# Substitutions in a minibinder against a phage tail assembly protein

The target was a phage tail assembly protein.

Target sequence: MADKPLKNRTVKLIDGTEIEVRPLKLSLLRPFMSKFALLSSVSEDNDKSMDILIECAQIAMKQFKPELAEDRAALEELLDLPTVYEIIDAASGVQNNETSAVLTSLTK

Starting binder sequence: NNFFSMSKKGQELIFYSIKIYLKSIRIILDSKDPEKKKKARELAKEQFKIVEKLLNDPDVDFKEILRELSEIRKELKKLQ

In silico complex, binder last:
Amino acid sequence: MADKPLKNRTVKLIDGTEIEVRPLKLSLLRPFMSKFALLSSVSEDNDKSMDILIECAQIAMKQFKPELAEDRAALEELLDLPTVYEIIDAASGVQNNETSAVLTSLTK
Amino acid sequence: NNFFSMSKKGQELIFYSIKIYLKSIRIILDSKDPEKKKKARELAKEQFKIVEKLLNDPDVDFKEILRELSEIRKELKKLQ
């Protein structure tokens, strides 16, 4: 008997729009990780750090809601800081929220 | 700096590090206490050094990386 927990994680944008979020496919994960890595070079500049985080979220939005990802300025009207954090967290996270299970295996 | 050649456990540690960094940048951007912002930025720098070891050292001990990252997460909780 198959047991398939198929429910995707949901994020609500400023205007109430709900998008489904999940780990990125490899073609988007590459540019996402390349952009995220730049944070190490600008960590003391808050404006540049936020710009990089928004760019990472925009890359992820190409998978989650492509029509919203095309215009950065329009997308920024729909995002706040918590929303950006949730998008990045989901984009880089484990699909079924089992990060602690994988990390627990490292203690064995 | 090659995330895609890492083992599954290494990749999961990178993802864990991203989640920890999001906590630190929230403090850096949102806190009204300059000393908390400064400490969170120092912790972020420490975290990137740990991530650099994870990416560049083929003999790195994943259990030790997990311990180091978890200590940073614990320190960030004190700043909330």

All structures and binding effects described here came from computation rather than experiment.

## 1. p.Lys19Glu/p.Phe62Ser

Binder Lys19, in helix 1, formed a salt bridge with target Asp89 and hydrogen-bonded to its backbone, while Phe62, in helix 3, rested against target Leu106. The candidate was far less likely to bind, by the model, and the starting design remained the parent sequence. No reliable binding arrangement emerged. Glutamate may have repelled Asp89, although the loss of the aromatic ring could also have contributed.

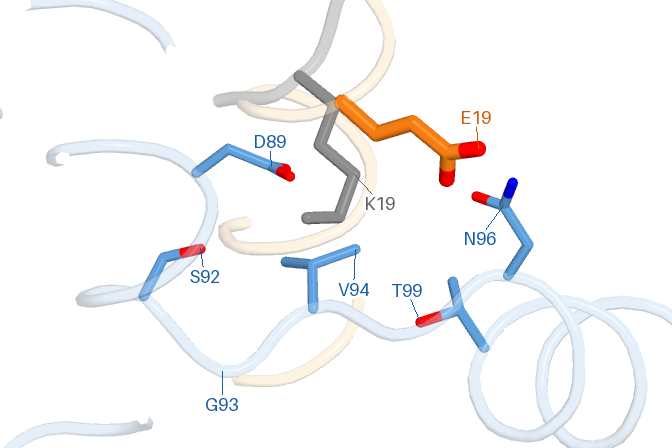
Close-up of p.Lys19Glu, with the old side chain gray, the new one orange, and target residues including Asp89 and Ser92 blue. The close-ups each come from a single predicted structure, whose polar contacts are dashed; the discussion ignores those that don't recur across predictions.

## 2. p.Lys9Glu

In helix 1, binder Lys9 lay against target Leu106. Reversing its charge was predicted to be highly beneficial, and this candidate became the parent sequence. Glu9 contacted target Val102 instead. No new salt bridge appeared, and the shifted contact did not readily explain the size of the gain.

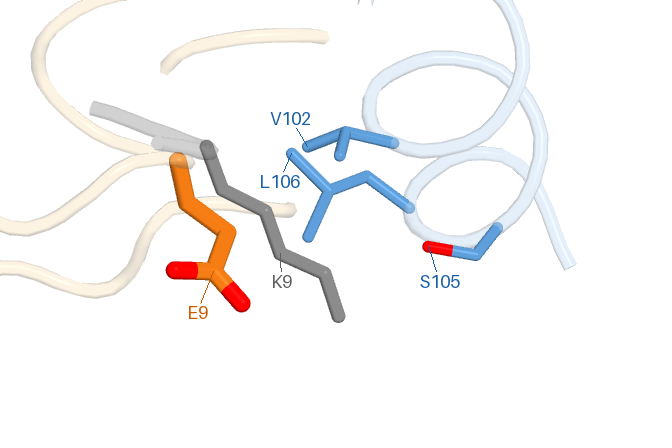
Substitution p.Lys9Glu beside target Val102, Ser105 and Leu106.

## 3. p.Ile18Phe/p.Lys45Arg

Binder Ile18, in helix 1, sat among target Met33, Phe36 and Ser92, and Lys45, in helix 2, formed a salt bridge with target Glu44. The pair was computed to be very unfavorable and was discarded. The binder could not be placed with confidence. Because arginine preserved the charge, crowding by the larger Phe18 seemed the likelier cause, but neither substitution was tested alone.

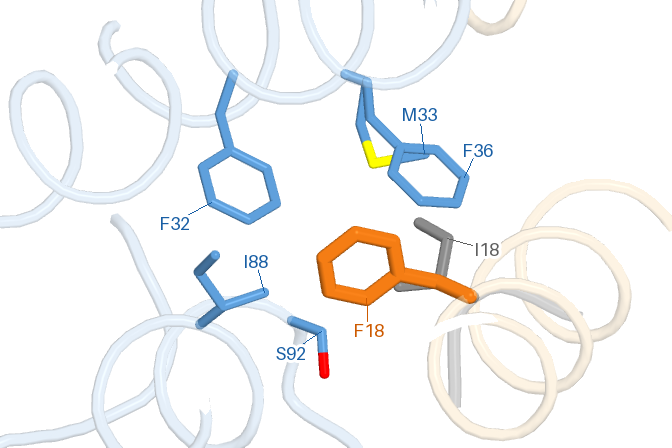
Substitution p.Ile18Phe among target Met33, Phe36 and Ser92.

## 4. p.Leu13Met/p.Leu29Pro

Both binder leucines belonged to helix 1, with Leu13 touching target Leu103 and Leu106, and Leu29 touching target Asn46. The modelled interaction became much weaker, so the parent sequence was kept. No dependable complex was obtained. Proline lacks a backbone hydrogen-bond donor and may have distorted the helix, though an effect of methionine could not be excluded.

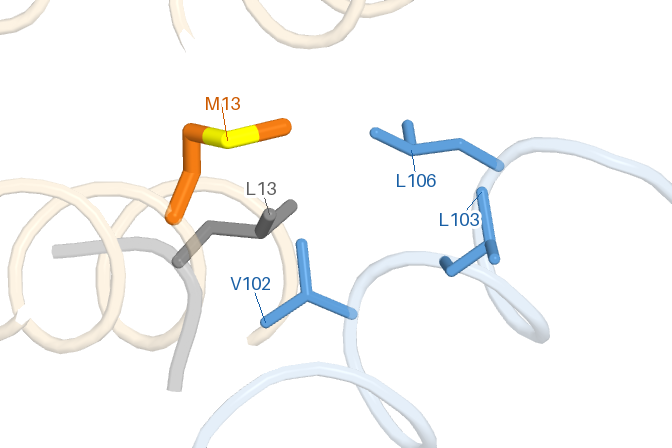
Substitution p.Leu13Met with target Val102, Leu103 and Leu106.

## 5. p.Asp30Trp/p.Phe48Trp

Binder Asp30, in helix 1, only grazed target Leu81 and Tyr85, whereas Phe48, in helix 2, covered target Leu39, Ser40 and Ser43. The two tryptophans were predicted to destabilize the complex severely and were not retained. Trp30 reached target Leu81 and Pro82, and Trp48 met target Phe36, Leu39 and Ser40, but binder Ile25 lost contact with target Tyr85. The added bulk may have disturbed neighboring packing.

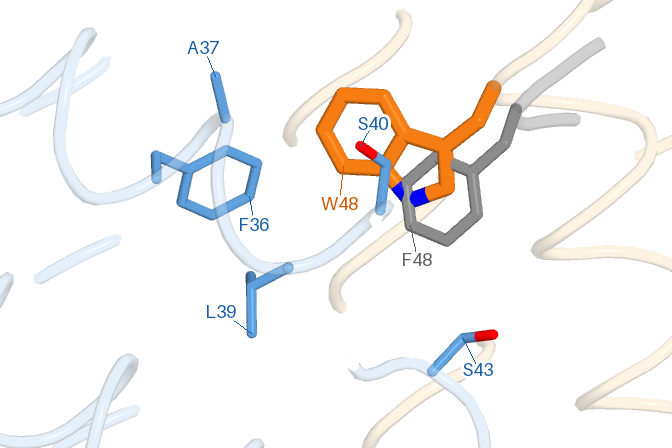
Substitution p.Phe48Trp near target Phe36, Leu39 and Ser40.

## 6. p.Phe15Arg/p.Phe48Gln

Binder Phe15, in helix 1, contacted target Leu29, Ser92, Gly93 and Val94, and Phe48 contacted target Leu39, Ser40 and Ser43. Replacing both rings was predicted to be strongly deleterious, and the candidate was dropped.

Arg15 kept target Leu29 and Ser92 and hydrogen-bonded to the target Leu24 backbone. Gln48 touched target Ala37 and hydrogen-bonded to Ser40. Contacts of the binder's N-terminal loop shifted, and binder Tyr21 left target Leu39. The new polar bonds apparently did not compensate for lost hydrophobic packing.

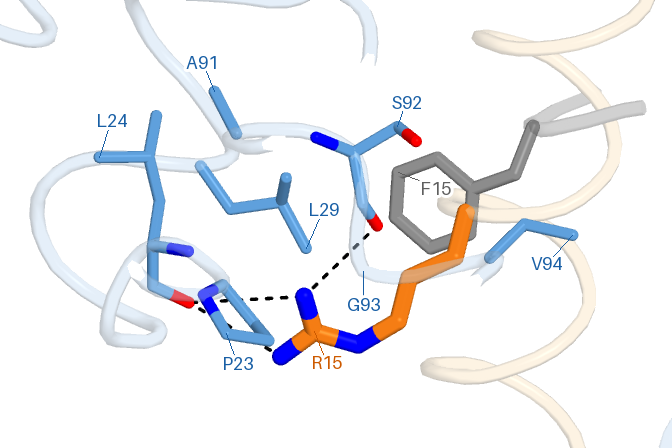
Substitution p.Phe15Arg with target Leu24, Leu29 and Ser92.

## 7. p.Lys8Arg/p.Ile18Phe

Binder Lys8, in helix 1, had no persistent target contact, while Ile18 nestled against target Met33, Phe36 and Ser92. By the model, binding became far less likely, and the parent sequence stood. The binder's placement was uncertain. A second poor result with Phe18 reinforced the suspicion of limited space, again without isolating that substitution.

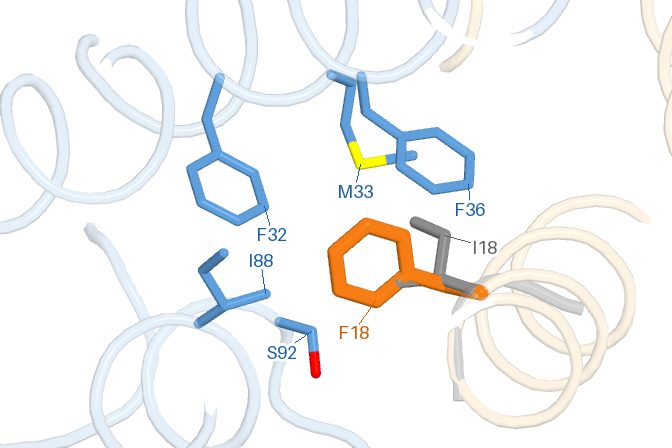
Substitution p.Ile18Phe with target Phe32, Met33, Phe36, Ile88 and Ser92.

## 8. p.Glu12Ala/p.Tyr21Phe

Along binder helix 1, Glu12 touched target Val102 and Leu103, and Tyr21 touched target Phe36 and Leu39. This combination was computed to be highly unfavorable and was set aside. Ala12 kept its partners and added target Thr99, while Phe21 exchanged target Phe36 for Leu53. Binder Ile25 lost target Tyr85, and binder Arg41 lost its hydrogen bond to the target Ser43 backbone. These wider changes suggested that the binder sat differently.

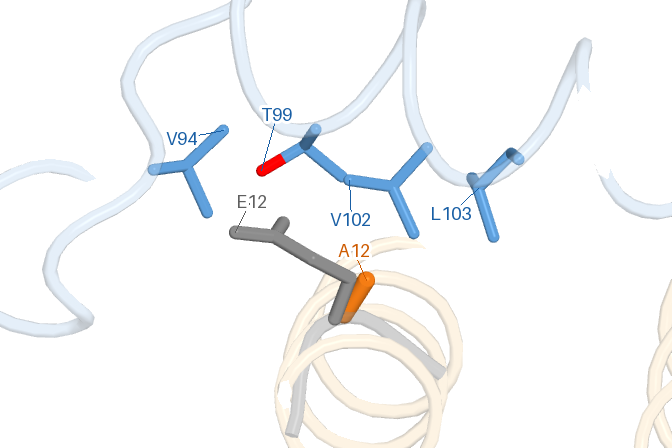
Substitution p.Glu12Ala beside target Thr99, Val102 and Leu103.

## 9. p.Glu12Asp

Binder Glu12, which lay against target Val102 and Leu103, was shortened by one methylene group. The modelled interaction weakened sharply, and glutamate was retained. No well-defined complex was predicted. Aspartate may have held its charge awkwardly beside these hydrophobic residues, and it is also less suited to helices.

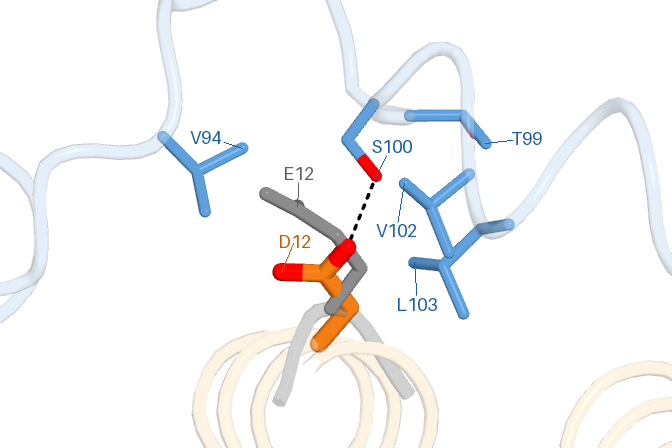
Substitution p.Glu12Asp near target Val102 and Leu103.

## 10. p.Ile25Phe/p.Leu66His

Binder Ile25, in helix 1, contacted target Leu53 and Tyr85, and Leu66, in helix 3, contacted target Leu106. Together the substitutions were predicted to stabilize the complex, and both joined Glu9 in the parent sequence.

Phe25 kept the earlier contacts and extended to target Ser49 and Met50. His66 touched target Leu103 and Leu106, and binder Tyr21 gained target Leu53. The ring at position 25 plausibly filled a largely hydrophobic patch more completely, but its contribution could not be separated from that of His66.

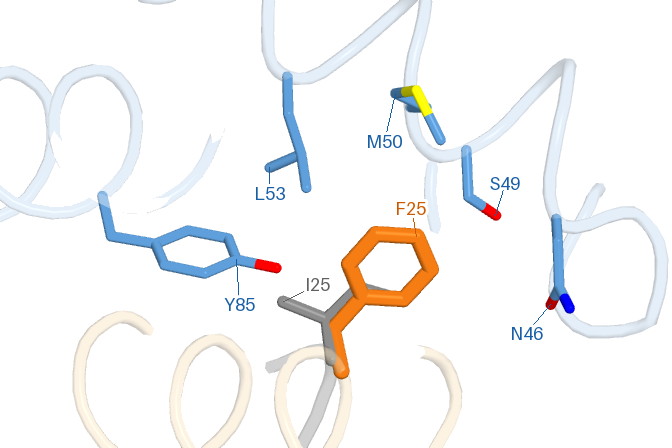
Substitution p.Ile25Phe among target Ser49, Met50, Leu53 and Tyr85.

## 11. p.Phe15Arg/p.Arg41Ile

Binder Phe15 rested on target Leu29, Ser92 and Gly93. Binder Arg41, in helix 2, formed a salt bridge with target Glu44 and hydrogen bonds to Asn46 and the Ser43 backbone. The candidate was predicted to be severely deleterious and was not carried forward.

Arg15 touched target Ser92 and Val94 and hydrogen-bonded to the Ser92 backbone, while Ile41 merely lay against target Glu44. Binder Phe25 and Leu29 gained contacts, but binder Tyr21 lost packing and Lys19 lost its bond to the target Asp89 backbone. Removing either the ring or the polar network could have been responsible.

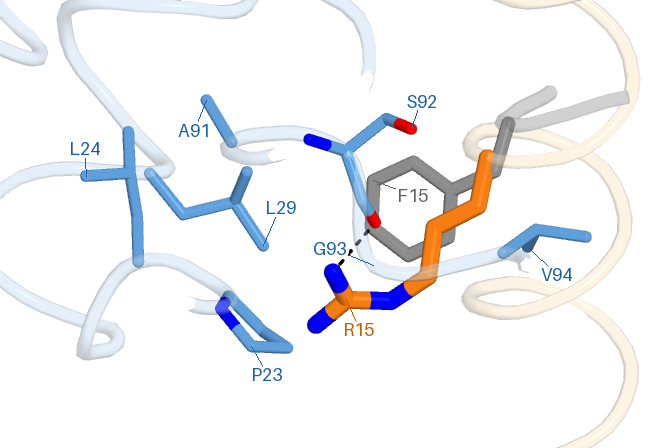
Substitution p.Phe15Arg beside target Leu29, Ser92, Gly93 and Val94.

## 12. p.Arg41Ile

Here binder Arg41, the partner of target Ser43, Glu44 and Asn46, was replaced alone. The model made this candidate much less likely to bind, leaving the parent sequence unchanged. No reliable binding mode was found. Isoleucine offers neither charge nor side-chain hydrogen bonds, suggesting that arginine had anchored the binder to this polar stretch.

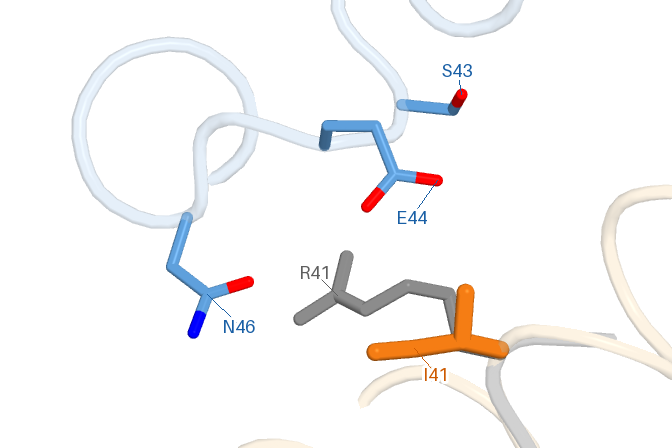
Substitution p.Arg41Ile, overlaid on the parent's bound position, with target Ser43, Glu44 and Asn46.

## 13. p.Ile14Val/p.Phe48Gln

Binder Ile14, in helix 1, made marginal contact with target Met33, and Phe48 lay over target Leu39 and Ser40. A large destabilization was predicted, and neither substitution was kept. Val14 remained peripheral, and Gln48 touched only target Ser40. Binder Phe25 and His66 gained contacts, but Phe25 lost target Met50 and binder Tyr21 lost target Leu39 and Leu53. Loss of the ring at position 48 was the more plausible cause, though unproven.

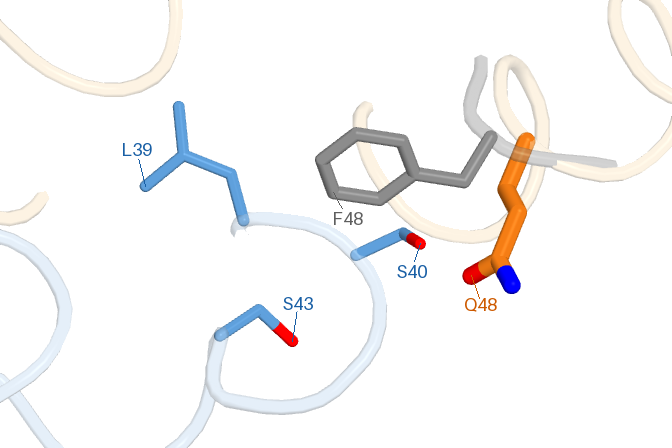
Substitution p.Phe48Gln with target Leu39, Ser40 and Ser43.

## 14. p.Phe4Asp

In the binder's N-terminal loop, Phe4 leaned on target Leu29 and Arg30. Aspartate was computed to be very unfavorable and was rejected. Asp4 formed a salt bridge with target Arg30 but no longer reached target Leu29, and binder Ile14 gained contact with target Met33. An ion pair, which competes with water, was probably a poor exchange for aromatic packing.

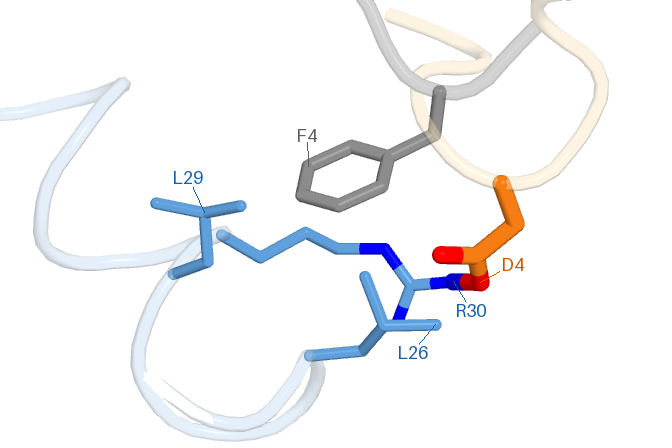
Substitution p.Phe4Asp near target Leu26, Leu29 and Arg30.

## 15. p.Phe4Ala/p.Phe48His

Binder Phe4 contacted target Leu29 and Arg30, and Phe48 contacted target Leu39 and Ser40. With both replaced, the modelled interaction grew far weaker, and the parent sequence was retained. Ala4 made no lasting contact, while His48 hydrogen-bonded to target Ser40 but left Leu39. Binder Tyr21 and Phe25 lost the same partners as in candidate 13. Reduced hydrophobic coverage at either site may have explained the result.

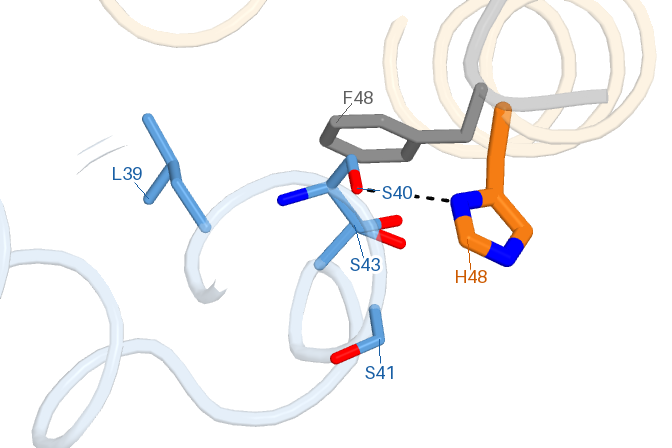
Substitution p.Phe48His beside target Leu39 and Ser40.

## 16. p.Phe48Met

Binder Phe48, adjoining target Leu39 and Ser40, was exchanged for a flexible hydrophobic residue. The substitution was predicted to be deleterious, though less severely than the paired changes involving this position, and was not adopted. Met48 kept both partners and added target Phe36. Binder Ile14 also gained target Met33, and binder Glu52 hydrogen-bonded to target Ser40. These contacts did not explain the decline; a rigid, flat ring may simply have fitted better.

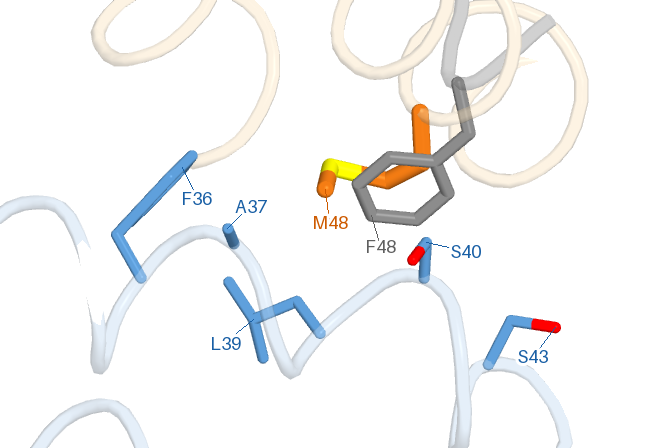
Substitution p.Phe48Met with target Phe36, Leu39 and Ser40.

## 17. p.Glu12Ala

In this parent sequence, binder Glu12 touched target Val102. Alanine alone was predicted to be roughly neutral, and glutamate stayed. Ala12 contacted target Val102 and Leu103, while binder Lys19 lost its hydrogen bond to the target Asp89 backbone.

Charge at position 12 thus appeared dispensable, and alanine, unlike aspartate, favors helices. The result also pointed toward p.Tyr21Phe, or the combination, as the liability in candidate 8, although the parent sequences differed.

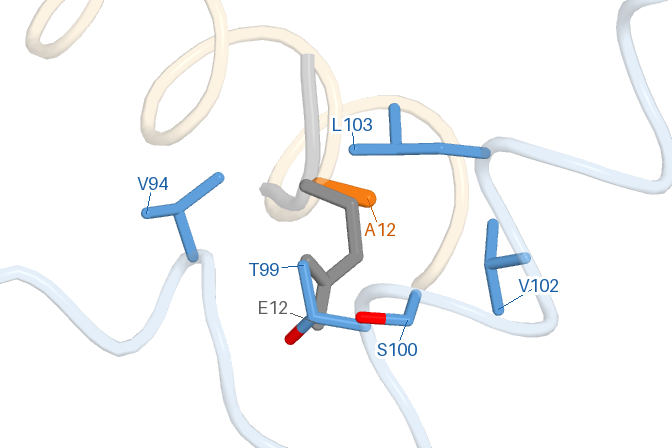
Substitution p.Glu12Ala near target Val94, Val102 and Leu103.

## 18. p.Arg26Lys

Binder Arg26, in helix 1, lay against target Tyr85. The modelled interaction was essentially unchanged, and the parent sequence was kept. Lys26 preserved that contact, and binder Glu12 gained target Val94. Either long, positively charged side chain seemed able to rest against the tyrosine.

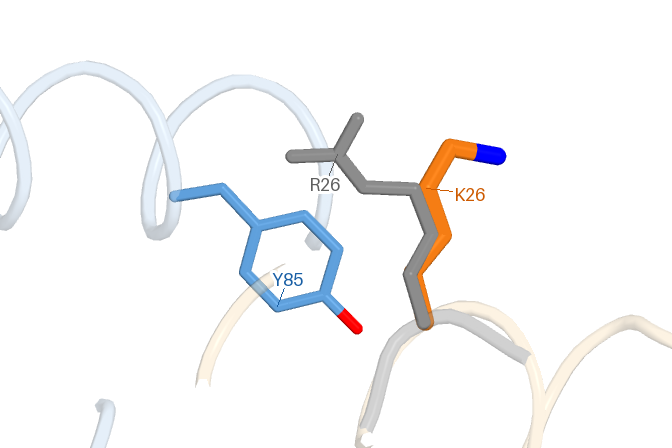
Substitution p.Arg26Lys beside target Tyr85.

## Final design and target preferences

The best design was candidate 10, carrying p.Lys9Glu/p.Ile25Phe/p.Leu66His. By the model, it was far more likely to bind than the starting design, and its interface was predicted with confidence.

Final binder sequence: NNFFSMSKEGQELIFYSIKIYLKSFRIILDSKDPEKKKKARELAKEQFKIVEKLLNDPDVDFKEIHRELSEIRKELKKLQ

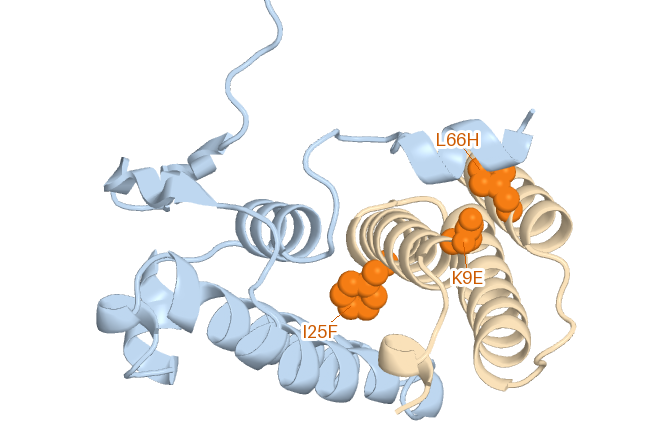
The whole final complex, with the target pale blue, the binder pale orange, and the side chains from p.Lys9Glu/p.Ile25Phe/p.Leu66His as orange spheres.

The predictions favored a largely hydrophobic face on binder helix 1, comprising Phe15, Ile18, Tyr21, Leu22 and Phe25, flanked by Phe4 in the loop and Phe48 in helix 2. Binder Leu13, Tyr16, Phe62 and His66 covered the patch around target Leu103 and Leu106. Single substitutions supported phenylalanine at positions 4 and 48 and glutamate over lysine at position 9, whereas Phe25 and His66 were supported only as a pair.

The favored design also placed positive charges opposite the target's acids, with binder Lys19 facing target Asp89, and binder Arg41 and Lys45 facing target Glu44. The evidence was clearest for Arg41. Alanine at binder position 12 and lysine at position 26 were tolerated.

The predictions disfavored aspartate at binder positions 4 and 12, isoleucine at 41 and methionine at 48. Less directly, paired substitutions argued against extra bulk at 18, negative charge at 19, loss of the hydroxyl at 21, proline in helix 1, added tryptophans, and polar replacements at 15 and 48. Overall, the model favored preserving aromatic packing over exchanging it for new hydrogen bonds or salt bridges.